Designing an antibody Fv against a bacterial HTH araC/xylS-type domain-containing protein

Target sequence: MNPRTFQRRFKKATGDSPLVYLQRFRVEMSKRMLEKGNRSIEEITFQIGYENSSSFRKVFKKYSGLSPAEYRKKF

Starting Fv, numbered sequentially along each chain: VH: QVQLVQSGAEVKKPGSSVKVSCKASGGIISNYPISWVRQAPGQGLEWMGGIFAVAGVINYAQKFQGRVTITADESTSTAYMELSSLRSEDTAVYYCARLSLRYLAFDFWGQGTLVTVSS VL: DIVMTQSPDSLAVSLGERATINCKSSQSLPSSNNNPNGPAWYQQKPGQPPKLLIYWASTRASGVPDRFSGSGSGTDFTLTISSLQAEDVAVYYCQQQLFMLSTFGQGTKVEIK

All structures and binding outcomes here are computed predictions, with no measurements behind them.

1. Problem: Which direction does predicted binding move with heavy N59R and light P36F? Solution: Downward. In the parent (the best design so far), heavy N59 has no steady contact, while the backbone of light P36 hydrogen-bonds to target R26. The variant cannot be placed reliably, so the culprit is unclear.

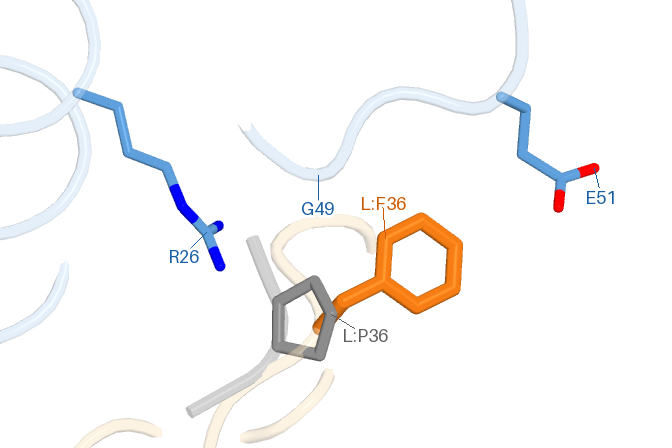
Light P36F near target R26, G49 and E51, with the old side chain gray, the new one orange and target residues blue. Only one of the repeated predictions is pictured each time, with dashes for its possible hydrogen bonds; the text counts only contacts that most of the models share.

2. Problem: Are heavy N59Y and heavy L101N a predicted gain, loss, or wash? Solution: A loss. Heavy L101, in CDR-H3, rests against target F25 and I48, and the variant's binding mode is uncertain. Polar asparagine may suit that greasy patch poorly, though the new tyrosine could also contribute.

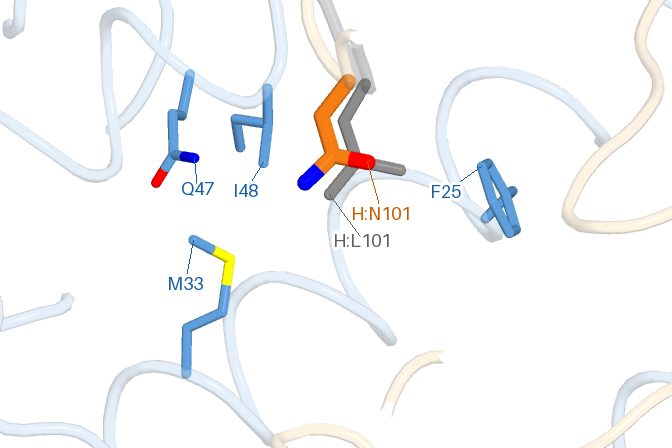
Heavy L101N, overlaid on the parent's pose, near target F25, M33, Q47 and I48.

3. Problem: How does heavy R102Y look for predicted binding? Solution: Poor; it deteriorates. Heavy R102 lies along target F46, Q47 and G49 and hydrogen-bonds to the backbone of target F46, Q47 and Y50. With tyrosine, no dependable pose emerges. A rigid ring probably cannot replace arginine's long reach and multiple hydrogen-bond donors.

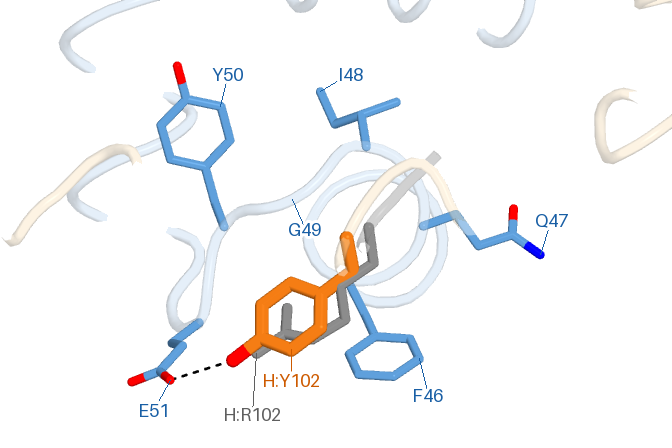
Heavy R102Y beside target F46 through E51.

4. Problem: What happens to modelled binding when the binder carries light P36N and light F99G? Solution: It improves greatly. Light N36, in CDR-L1, keeps the backbone bond to target R26 and adds hydrogen bonds to target E51 and the G49 backbone. In CDR-L3, light G99 only grazes target Y21 and F25, where phenylalanine packed. Light M100 now meets target F25 and heavy V57 meets target R32, while light N35 loses hydrogen bonds to target R26 and Y50. New polar bonds and extra room could both help. This becomes the parent.

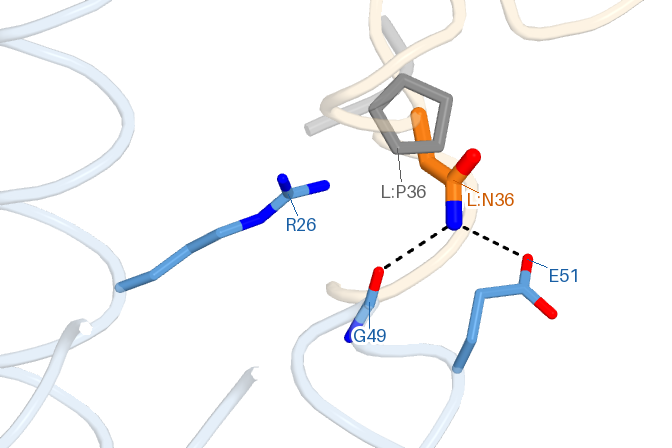
Light P36N near target R26, G49 and E51.

5. Problem: Which way does light L98I move predicted binding? Solution: Nowhere; it stays about flat. Isoleucine preserves the packing against target Y21 but lacks the backbone hydrogen bond to target Q7, suggesting that bond matters little. The parent stays.

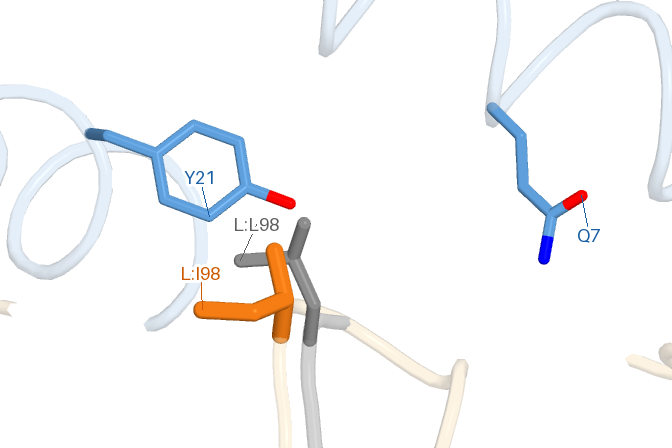
Light L98I near target Q7 and Y21.

6. Problem: Quick check on heavy L101G and light S32E: predicted gain, loss, or wash? Solution: A large loss. Glycine removes the side chain that covers target F25 and I48, while glutamate puts a charge where serine touches target L19. Either could hurt these hydrophobic contacts, and the variant finds no convincing placement.

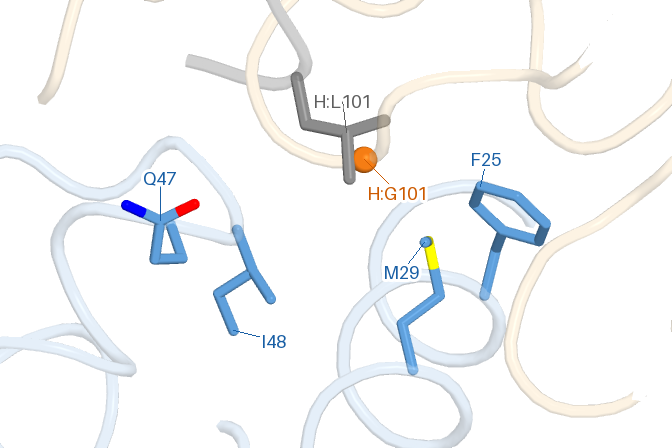
Heavy L101G near target F25, M29, Q47 and I48.

7. Problem: How do light N33D and light M100L look for predicted binding? Solution: Unremarkable, with little change. Light position 33 makes no lasting contact either way. Leucine at light 100 holds on to target F25 and also reaches F6, so either hydrophobic side chain seems acceptable. Neither substitution is kept.

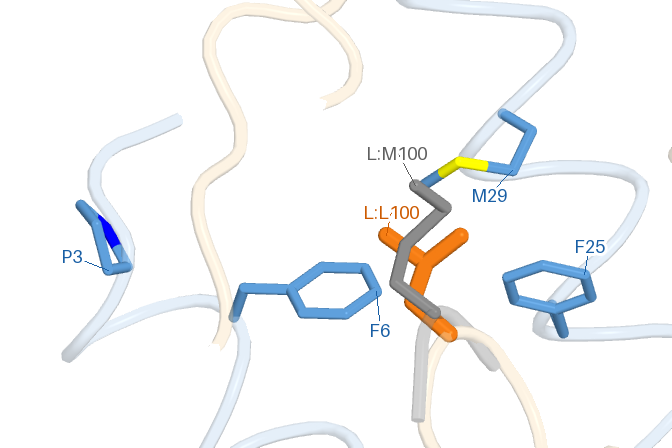
Light M100L near target P3, F6, F25 and M29.

8. Problem: What happens to predicted binding with heavy A55D and heavy I58S? Solution: It improves. In CDR-H2, heavy A55 touches target R32 and hydrogen-bonds to it through its backbone; aspartate forms a salt bridge instead. Heavy position 58 only brushes target P3, before and after. Heavy L101 gains target M29 and heavy R102 packs against target Q47, while heavy V57 leaves target R32. Charge pairing is the likely benefit, though it is not tested alone. Both substitutions join the parent.

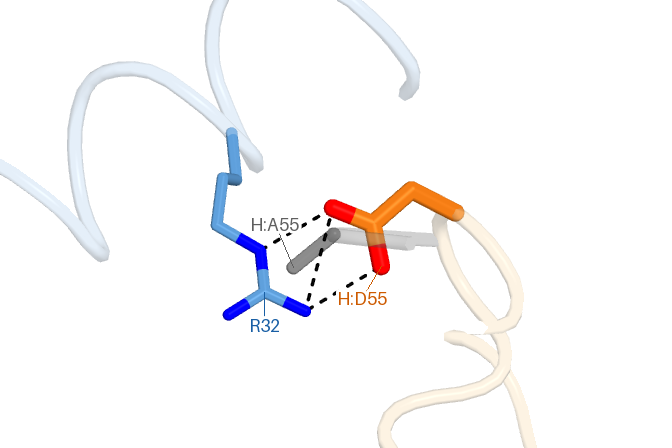
Heavy A55D beside target R32, with the old binder overlaid on the new pose.

9. Problem: Which direction does predicted binding move with heavy R102T and light G99V? Solution: Steeply downward. In this parent, heavy R102 adds a salt bridge with target E51 to its backbone bonds, and short, neutral threonine cannot supply that. Valine may also crowd target Y21 and F25, which light G99 skims. With no trustworthy pose, both remain suspects.

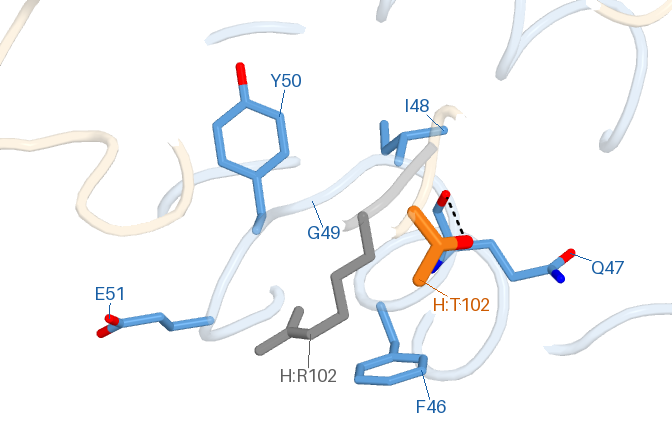
Heavy R102T beside target F46 through E51.

10. Problem: Are heavy L101V and light P30I a predicted gain, loss, or wash? Solution: A large loss. Heavy L101 sits against target F25 and M29, and light P30 against target P18 and L22. Both replacements are hydrophobic, yet the variant fails to settle into a clear pose. Side-chain reach or proline's rigidity may matter beyond greasiness.

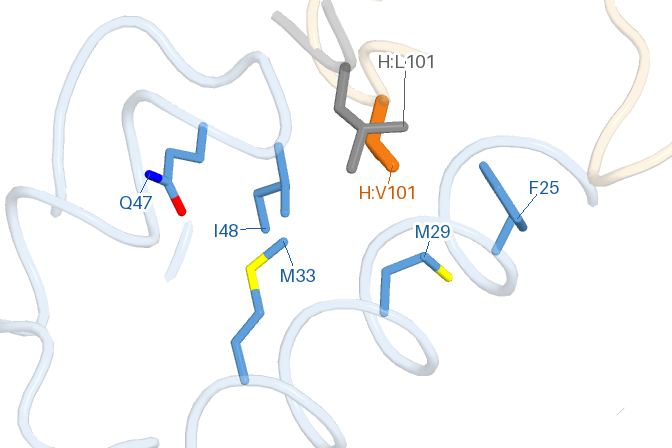
Heavy L101V near target F25, M29, M33, Q47 and I48.

11. Problem: How do heavy R102H and light N36S look for predicted binding? Solution: Very poor. Histidine retains only the contact with target G49, losing arginine's hydrogen bonds and salt bridge. Serine gives up the bonds to target R26, G49 and E51 and merely grazes L22. Light N35 also lets go of target L19 and R26. Both side chains are probably too short to sustain this polar network.

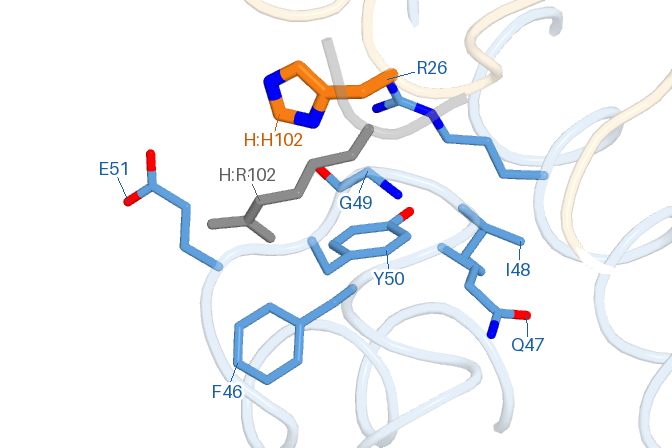
Heavy R102H near target R26 and F46 through E51.

12. Problem: What happens to modelled binding when the binder carries heavy L101Y and heavy L104F? Solution: It deteriorates sharply. Heavy L101 fits against target F25 and M29, while heavy L104 lightly touches target L22, F25 and R26. The rings may overfill this space, but the variant's placement is too uncertain to confirm it.

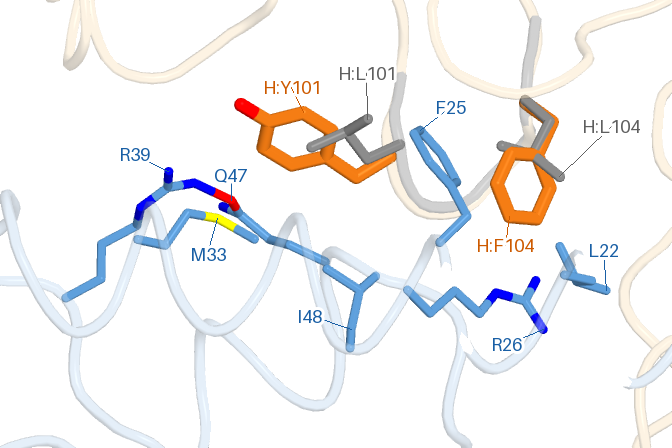
Heavy L101Y and L104F, overlaid on the parent's pose, near target L22, F25, R26 and I48.

13. Problem: Which way does light G99K move predicted binding? Solution: Far downward. Lysine packs against target Y21 and F25, which glycine hardly reaches, and adds a backbone hydrogen bond to Y21. But the pose shifts. Light S28 gains target F6 and light P30 trades target P18 for F10, while heavy R102 stops packing against target Q47 and light N35 leaves target L19. Accommodating lysine apparently costs more than its contacts repay.

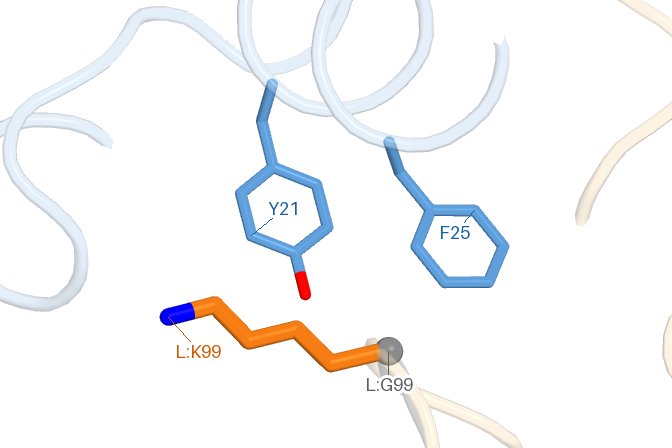
Light G99K near target Y21 and F25, with the old binder overlaid on the new pose.

14. Problem: Quick check on heavy Y32Q: predicted gain, loss, or wash? Solution: A gain. Both side chains at this CDR-H1 position only skim target Q47, so direct contacts do not explain it. Nearby, heavy S30 gains a backbone hydrogen bond to target R39, perhaps through a small loop adjustment. Heavy N31 stops packing against that arginine, and light N35 loses target L19. This is the new parent.

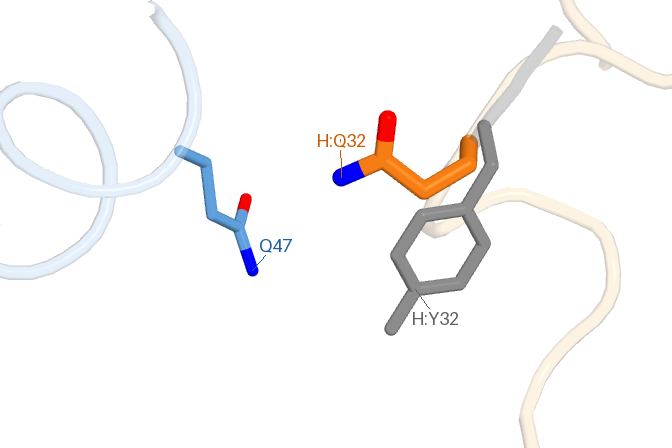
Heavy Y32Q beside target Q47.

15. Problem: How do heavy N31Y and heavy V54D look for predicted binding? Solution: Poor; it weakens. Aspartate keeps valine's contact with target K36, adds a backbone bond to it and forms a salt bridge with target R32. Light N36 also packs against target E51. However, tyrosine replaces a backbone bond to target R39 with packing, and heavy S30 loses its bond there too. Heavy F52 leaves target M33, and heavy R102 loses its bond to the target Y50 backbone. These losses seem to outweigh the extra charge pair.

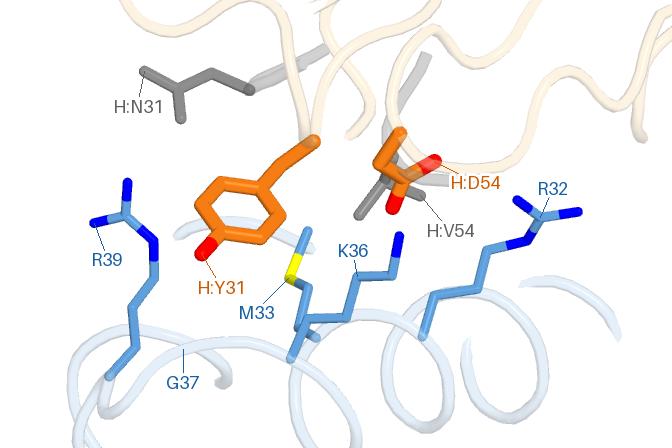
Heavy V54D and N31Y near target R32, K36 and R39, with the old binder overlaid on the new pose.

16. Problem: What happens to predicted binding with light Q27V and light G99Y? Solution: It deteriorates. Tyrosine reaches target P3, F6, F25 and M29, far more than glycine does, and heavy L104 gains target F25. Valine, though, loses glutamine's packing against target F6 and F10. That loss, the ring's bulk or both may be responsible.

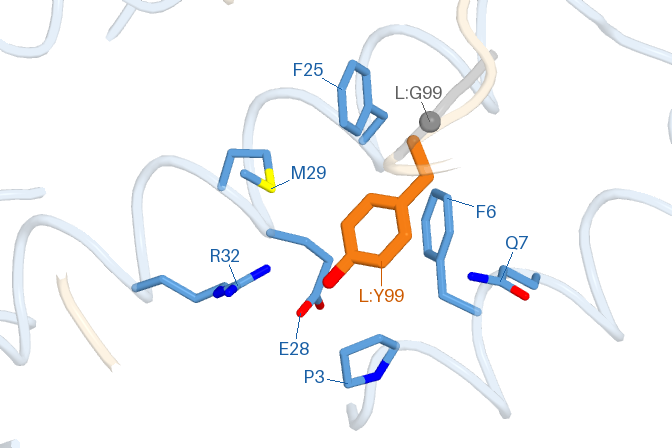
Light G99Y near target P3, F6, F25 and M29.

17. Problem: Which direction does predicted binding move with light P30V and light N35I? Solution: Downward. Valine keeps proline's contact with target P18 but misses L22. Isoleucine touches target L19 but lacks the backbone bond that light N35 makes to target R26. The new hydrophobic contact apparently does not cover the losses.

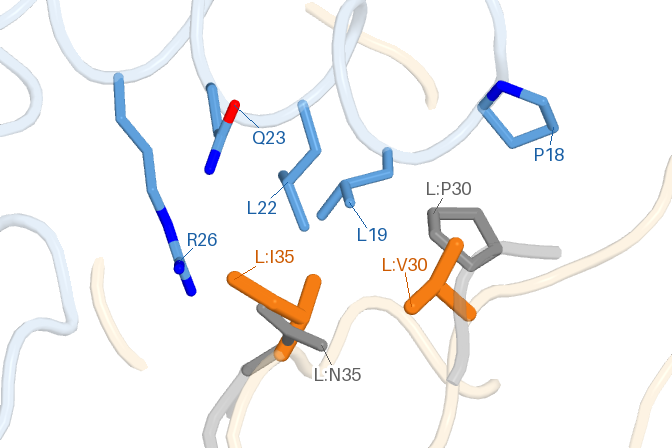
Light N35I and P30V near target P18, L19, L22 and R26.

The best design comes from step 14 and is predicted to bind far better than the start, with a confidently modelled interface. It carries heavy Y32Q, A55D and I58S, plus light P36N and F99G.

Final sequence: VH: QVQLVQSGAEVKKPGSSVKVSCKASGGIISNQPISWVRQAPGQGLEWMGGIFAVDGVSNYAQKFQGRVTITADESTSTAYMELSSLRSEDTAVYYCARLSLRYLAFDFWGQGTLVTVSS VL: DIVMTQSPDSLAVSLGERATINCKSSQSLPSSNNNNNGPAWYQQKPGQPPKLLIYWASTRASGVPDRFSGSGSGTDFTLTISSLQAEDVAVYYCQQQLGMLSTFGQGTKVEIK

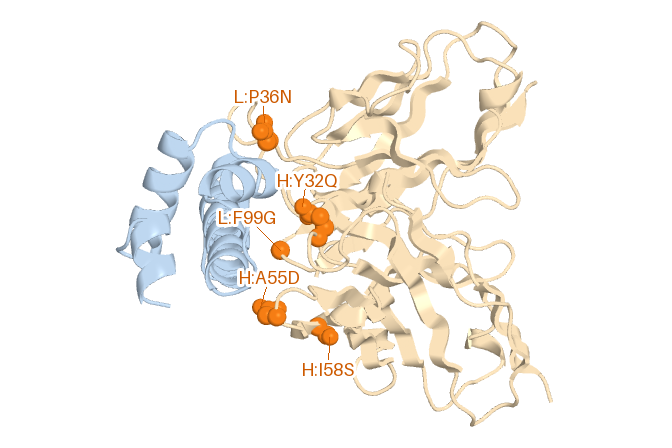
The final complex, with the target pale blue, the binder pale orange and side chains that differ from the start as orange spheres.

So what does this target want? The predictions favor a polar anchor around target F46 to E51: arginine at heavy 102 for the exposed backbone and the acidic side chain, with asparagine at light 36 alongside. They also favor aspartate at heavy 55 opposite target R32 and glutamine at heavy 32. Backbone bonds run from heavy S30 and N31 to target R39, and from light N35 and N36 to target R26.

On the hydrophobic face, the predictions favor leucine at heavy 101 and methionine or leucine at light 100 against target F25. Heavy F52 covers target M29 and M33, light P30 covers target P18 and L22, and light Q27 lies against target F6 and F10. Light 98 can be leucine or isoleucine beside target Y21, while light 99 fares best as glycine.

The clearest changes to avoid, because they lower predicted binding on their own, are tyrosine at heavy 102 and lysine at light 99. Every replacement of heavy L101 also fares worse, though always with a partner substitution. Added contacts deserve caution whenever they come at the expense of existing ones.